The target is the signal transduction protein TRAP from Mammaliicoccus. Its site is a mostly helical surface, edged by a loop, where aromatic and aliphatic side chains lie among acidic ones.

Target sequence: MIIVNAKFEVQDDFIYEYEELVKDLVRDSKQESGNVAYSHFKSTEDENVYLMYEIWEDEQAIASHNNSEHFKYFSSQVKEILNGPLDIKVSQTV

Starting binder, a 93-residue minibinder: MNEEQRQSLAAIKAFYEEIRSAPVISDRKLIELLTAIGRLIKKLEAEVAGDPAKAEIRRQIKEEIATMRATDDPHAMLRYAEAAIRLLEQIAQ

The target's helices contribute Y16, E17, E20, L21, D24, Y73, Q77, E80 and I81 to the site, and the loop adds Q11, D13 and F14. Every structure and binding outcome here is computed, and none is measured. Each candidate makes a replacement in the binder and is compared with the running best, initially the starting design.

Would the E32→Q variant be preferred over the running best for engaging the target?

Prediction: No, the running best is expected to bind better. On the binder's second helix, E32 hydrogen-bonds to target Y73 and rests against Y73 and Q77. Glutamine has nearly the same shape, yet this candidate cannot be placed reliably on the target. Perhaps the charged carboxylate is the better partner for the tyrosine hydroxyl. E32 stays.

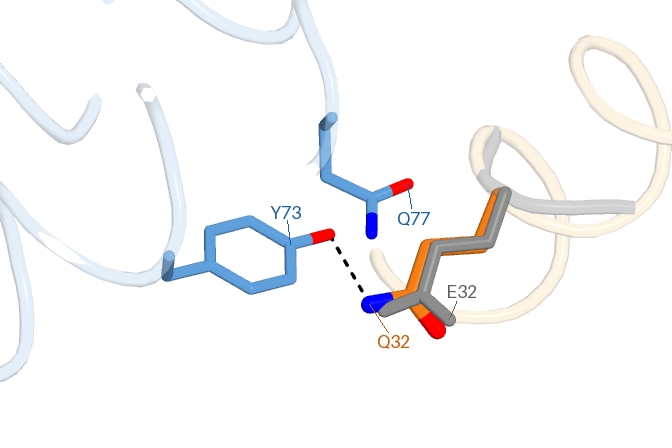
E32→Q beside target Y73 and Q77, with the old side chain gray, the new one orange and target residues blue. In every panel, a dashed line is a polar contact in that particular model; the description keeps to bonds found in a majority of the models.

In which direction does R69→W shift affinity for the target?

Prediction: Downward; modelled affinity drops. From the third helix, binder R69 hydrogen-bonds to the backbone of target D13, lies against Y16 and forms a salt bridge with E17. The tryptophan candidate has no dependable pose. A rigid, neutral ring presumably cannot reproduce that combination of reach and charge, and arginine is retained.

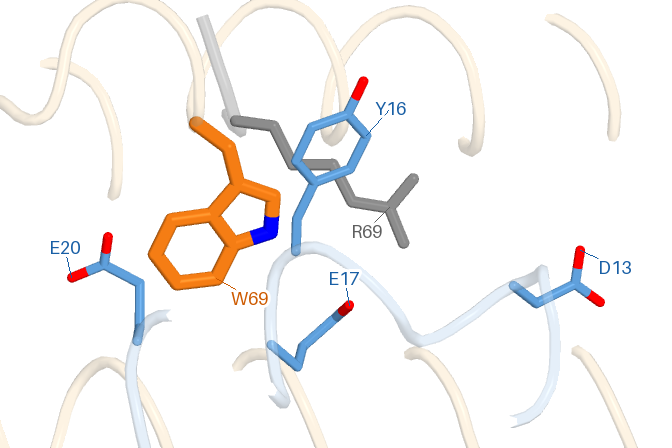
R69→W with target D13, Y16, E17 and E20.

What verdict would you give R39→F for binding the target?

Prediction: Neutral; computed binding is about level. Binder R39, on the second helix, touches target F14 and E80 and pairs with the charge of E80. Phenylalanine gives up the salt bridge but meets F14, E80 and I81, while binder T35 settles against F14. The added packing may offset the lost charge pair. The running best is unchanged.

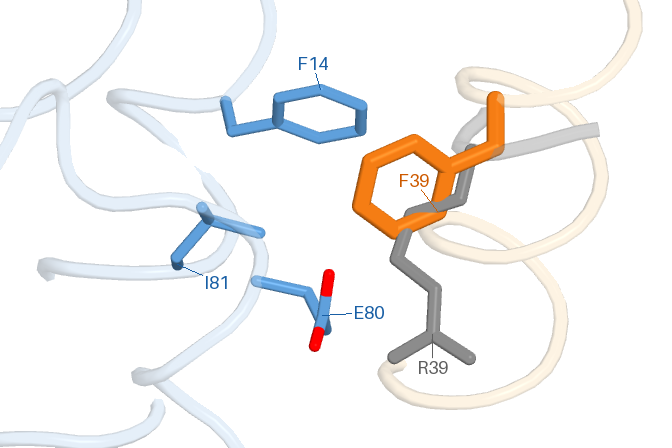
R39→F with target F14, E80 and I81.

Is complex formation with the target favoured or disfavoured by E32→P?

Prediction: Disfavoured, and no trustworthy pose emerges. Proline cannot offer the hydrogen bond that glutamate makes to target Y73. It also lacks a backbone amide hydrogen, so it may distort the binder's second helix. Both replacements tried here remove the carboxylate and both fall behind, so E32 remains.

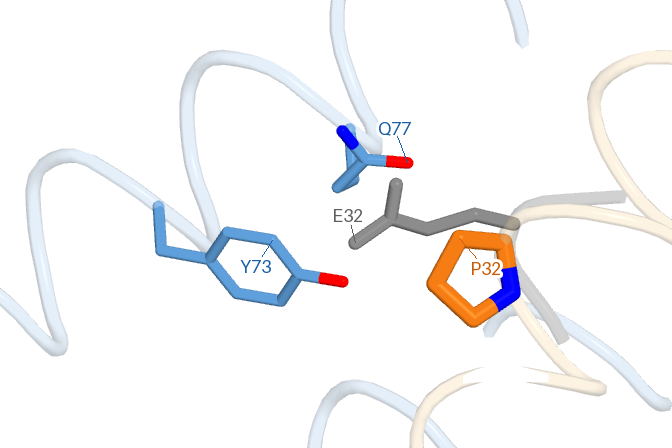
E32→P next to target Y73 and Q77.

Does T35→D leave the binder's affinity intact?

Prediction: No, predicted affinity drops sharply. Binder T35, on the second helix, only grazes target F14, E17 and I81, yet with aspartate the modelled complex becomes uncertain. A likely reason is that a negative charge sits poorly beside acidic E17 and two nonpolar side chains. Threonine is kept.

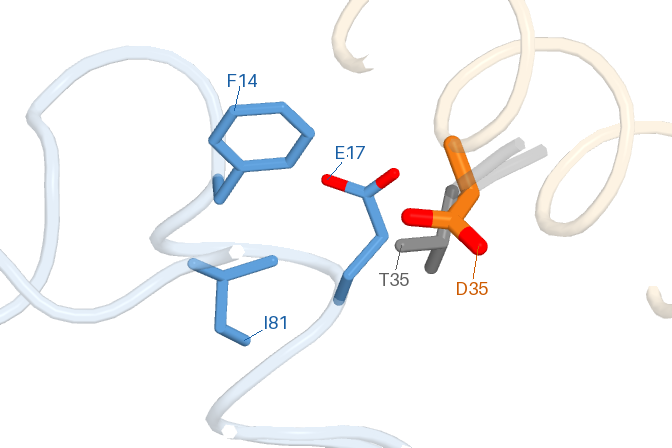
T35→D among target F14, E17 and I81.

True or false: would the I61→A variant outperform the running best in binding the target?

Prediction: True, it is expected to bind better. Position 61 lies on the binder's third helix, and neither isoleucine nor alanine makes lasting contact with the target. Elsewhere, binder I31 loses its packing against target E17. The contacts do not explain the gain. I61→A is carried forward into the running best.

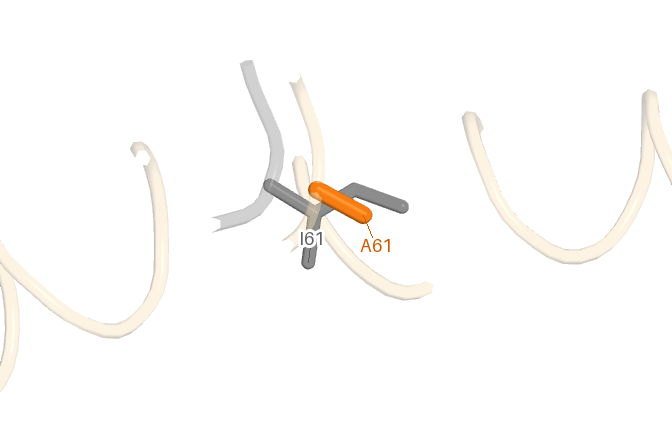
I61→A, with no target residue near enough to be drawn.

With A61 in place, would R39→F be preferred over the running best?

Prediction: No, the running best is predicted to bind far better. In this background binder R39 already reaches target I81, in addition to touching F14 and E80 and forming its salt bridge. Phenylalanine retains only the packing with F14 and E80, so it now appears to give up contacts with nothing in return. The same replacement can thus fare differently in closely related designs. It is set aside.

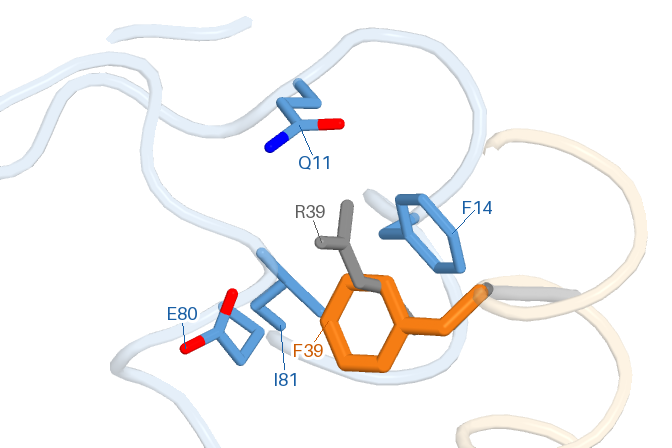
R39→F with target Q11, F14, E80 and I81.

Which way does R28→W move affinity for the target?

Prediction: Steeply downward in the model. Binder R28, on the second helix, forms a salt bridge with target D24 and leans on Y73. Tryptophan leaves the binder without a credible placement, plausibly because it removes the positive partner for D24 and adds a bulky ring. R28 stays.

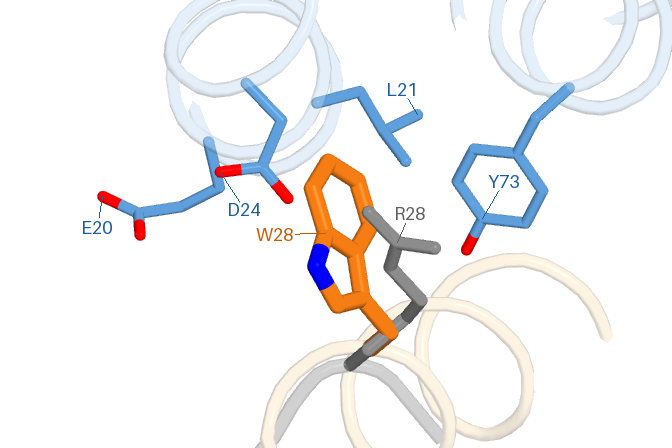
R28→W laid onto the earlier design's pose, with target E20, L21, D24 and Y73.

What is your verdict on L34→N for binding the target?

Prediction: Strongly unfavourable; expected binding falls a long way. Binder L34, also on the second helix, sits against target Y16 and E17. The asparagine candidate yields no reliable complex to inspect. Its shorter, polar side chain is probably a poor substitute for a hydrocarbon surface against the tyrosine ring. Leucine is retained.

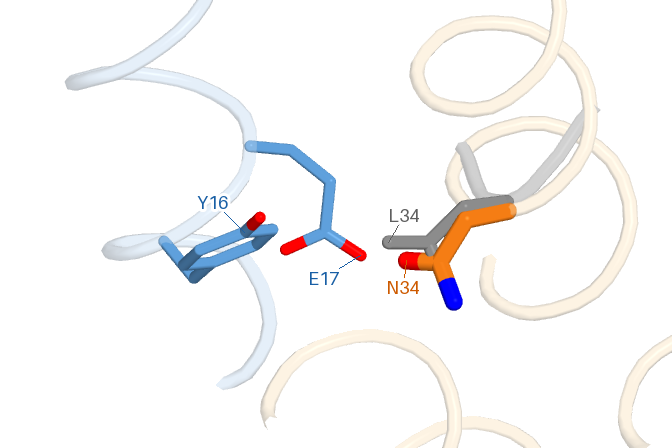
L34→N overlaid on the earlier design's pose, with target Y16 and E17.

Does R39→L favour or disfavour formation of the complex?

Prediction: It favours it greatly. Leucine keeps the packing with target F14 and E80 while losing arginine's salt bridge and its contact with I81, and binder I31 regains its contact with target E17. Phenylalanine touches the same residues in this background and fares far worse, so hydrophobicity alone is no explanation. Leucine's smaller, branched shape may let the helix seat better. R39→L joins I61→A in the running best.

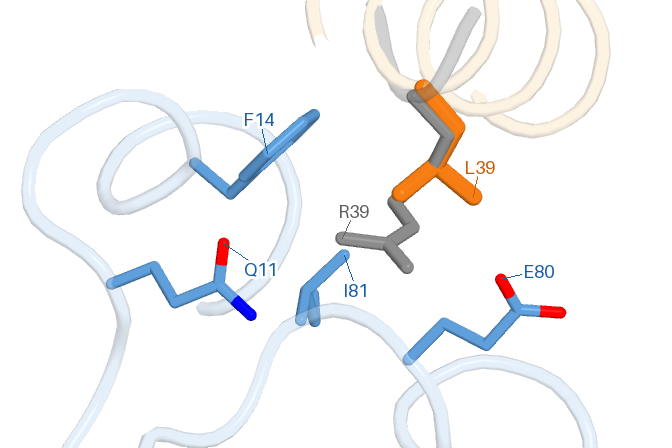
R39→L beside target Q11, F14, E80 and I81.

Is affinity left intact by I31→L?

Prediction: Yes, computed affinity is essentially intact. From the second helix, binder I31 nestles among target Y16, E17, E20 and L21. Leucine keeps all of these but Y16, and binder R28 no longer lies near the like charge of target R27. These small changes may cancel or simply matter little. The running best keeps I31.

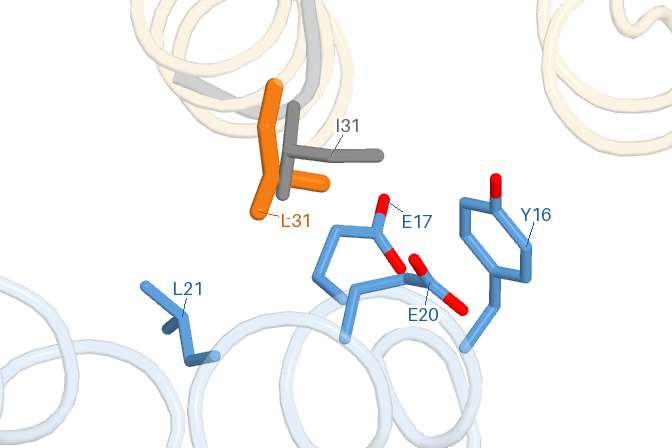
I31→L among target Y16, E17, E20 and L21.

Is it true or false that R69→V would outperform the running best?

Prediction: False, it is expected to underperform by a wide margin. Valine still touches target Y16, but arginine's hydrogen bond to the D13 backbone and its salt bridge with E17 are gone. This suggests that packing alone is not enough at binder position 69, and R69 stays.

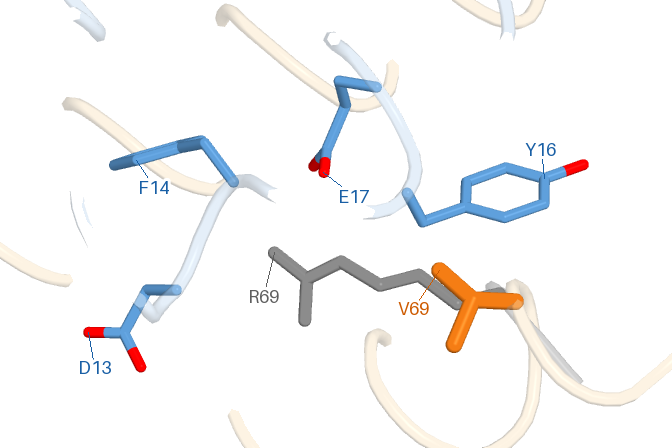
R69→V with target D13, F14, Y16 and E17.

Would the M77→K variant be preferred over the running best for engaging the target?

Prediction: Yes, it is modelled to bind better. Binder M77, on the fourth helix, merely brushes target Y16, whereas lysine forms a hydrogen bond with it. That bond is a plausible source of the gain, and a positive charge may also suit this acidic surface. M77→K is carried forward alongside I61→A and R39→L.

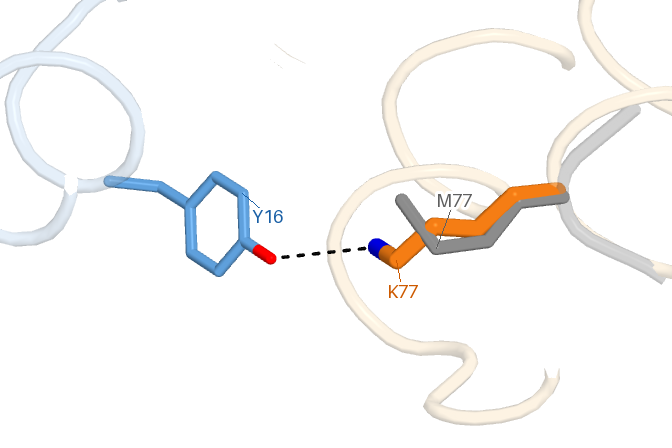
M77→K next to target Y16.

In which direction would you expect T67→K to shift affinity?

Prediction: Neither; predicted affinity is about unchanged. At this position on the binder's third helix, neither threonine nor lysine holds a contact with the target. Extra positive charge seems to do little when it has no partner across the interface. The replacement is not adopted.

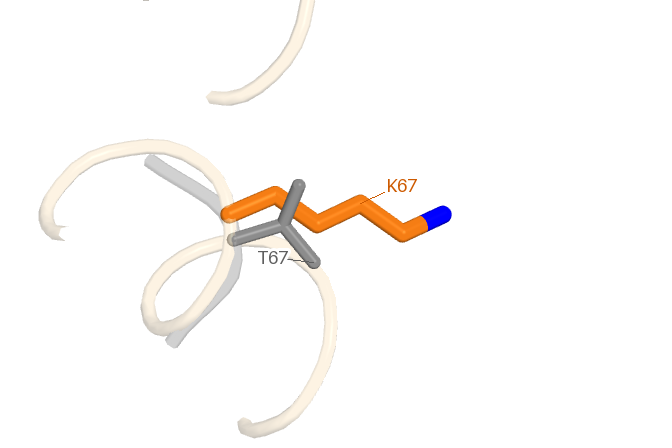
T67→K, with no target residue close enough to appear.

How would you judge R28→W for binding, now that the running best carries L39 and K77?

Prediction: Unfavourable; modelled binding goes down. This time the candidate has a pose to examine. Tryptophan preserves the contact with target Y73 but loses the salt bridge with D24, which supports the idea that the charge pair matters. Arginine keeps its place.

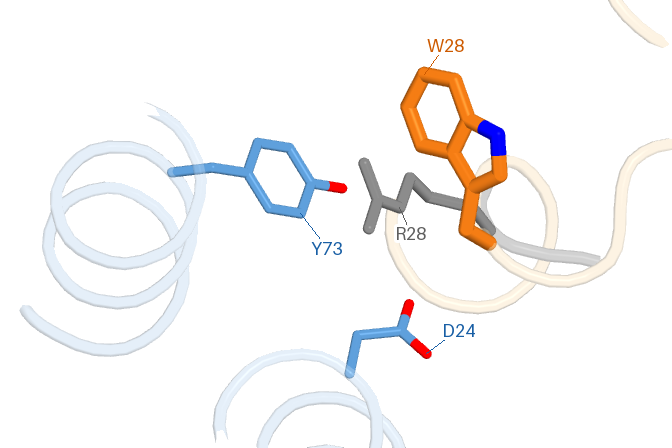
R28→W beside target D24 and Y73.

Is complex formation favoured or disfavoured by T35→E?

Prediction: Heavily disfavoured. Binder T35 lies just within reach of target F14, E17, Q77 and I81, and with glutamate no convincing arrangement of the complex is found. Both the shorter and the longer acid fare badly here, which points to negative charge as the difficulty, though crowding may contribute. T35 remains.

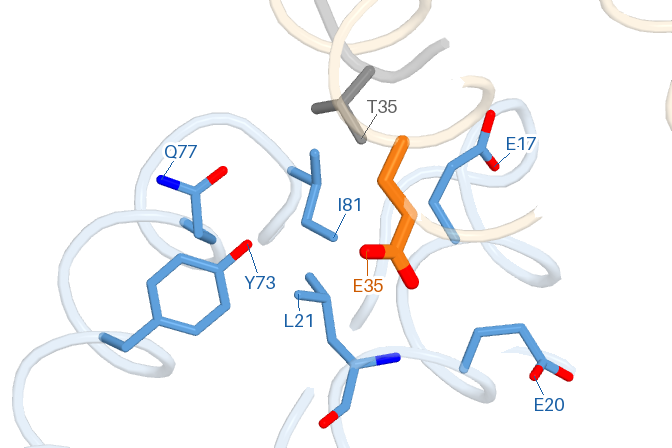
T35→E with target E17, E20, L21, Y73, Q77 and I81.

Does R28→F leave the binder's affinity intact?

Prediction: No, computed affinity falls greatly. Phenylalanine lies against target D24 and Y73, but it presents a neutral ring to the carboxylate that arginine pairs with. As with tryptophan, aromatic contact appears unable to make up for the salt bridge. The running best keeps R28.

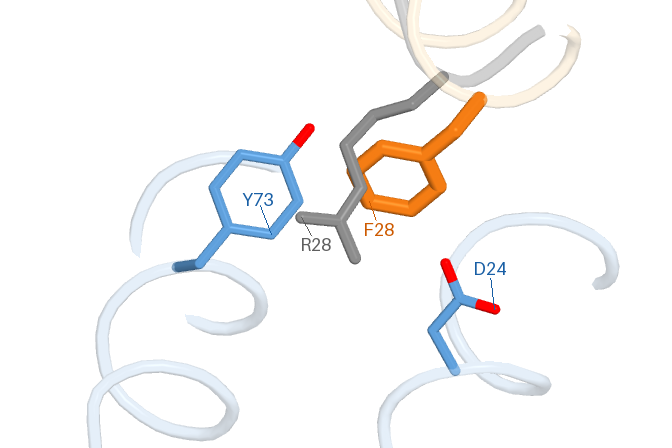
R28→F with target D24 and Y73.

True or false: would the R69→K variant outperform the running best?

Prediction: False, the two are expected to tie, or nearly so. Lysine reproduces arginine's hydrogen bond to the backbone of target D13, its packing with Y16 and its salt bridge with E17. Set beside tryptophan and valine, this suggests that the position needs a long, positively charged side chain, and that either will serve. With no gain, R69 is retained.

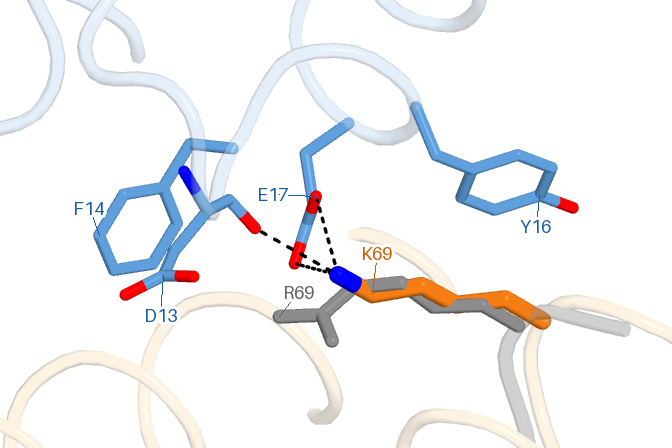
R69→K beside target D13, F14, Y16 and E17.

The best design of the series carries R39→L + I61→A + M77→K. It is predicted to bind far better than the starting design, and its interface is modelled with confidence.

Final sequence: MNEEQRQSLAAIKAFYEEIRSAPVISDRKLIELLTAIGLLIKKLEAEVAGDPAKAEIRRQAKEEIATMRATDDPHAKLRYAEAAIRLLEQIAQ

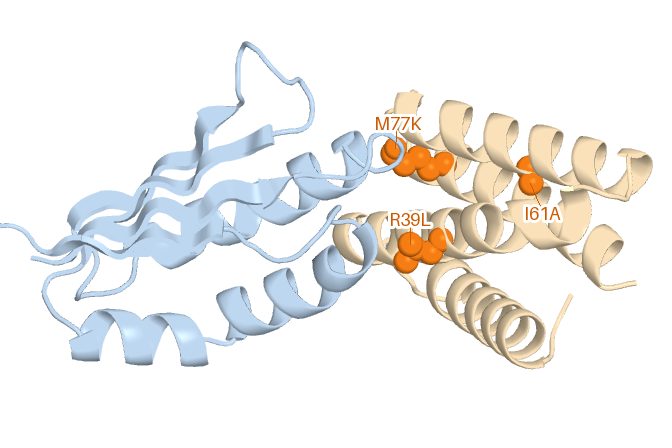
The whole final complex, with the target pale blue, the binder pale orange and the side chains that differ from the start shown as orange spheres.

What, then, does this target want from a binder? The predictions favour a second helix that lays aliphatic side chains across the site. Binder position 31 takes isoleucine or leucine against target E17, E20 and L21, binder L34 covers target Y16 and E17, and leucine is the best residue tried at position 39, against target F14 and E80.

Around that packing, they favour polar groups with specific partners: binder R28 for target D24, binder E32 for target Y73, binder K77 for target Y16, and arginine or lysine at binder position 69 for target E17 and the D13 backbone. The final model also pairs binder K43 with target E80 and binder K62 with target D13, although no candidate tests those positions. Away from the interface, alanine is preferred to isoleucine at binder position 61, for reasons the contacts do not reveal.

The predictions argue against an acid at binder position 35, an aromatic ring at 28, asparagine at 34, glutamine or proline at 32, and an uncharged side chain at 69. On this acidic site, they favour positive charge where it reaches a suitable partner, with compact hydrophobic side chains filling the space between.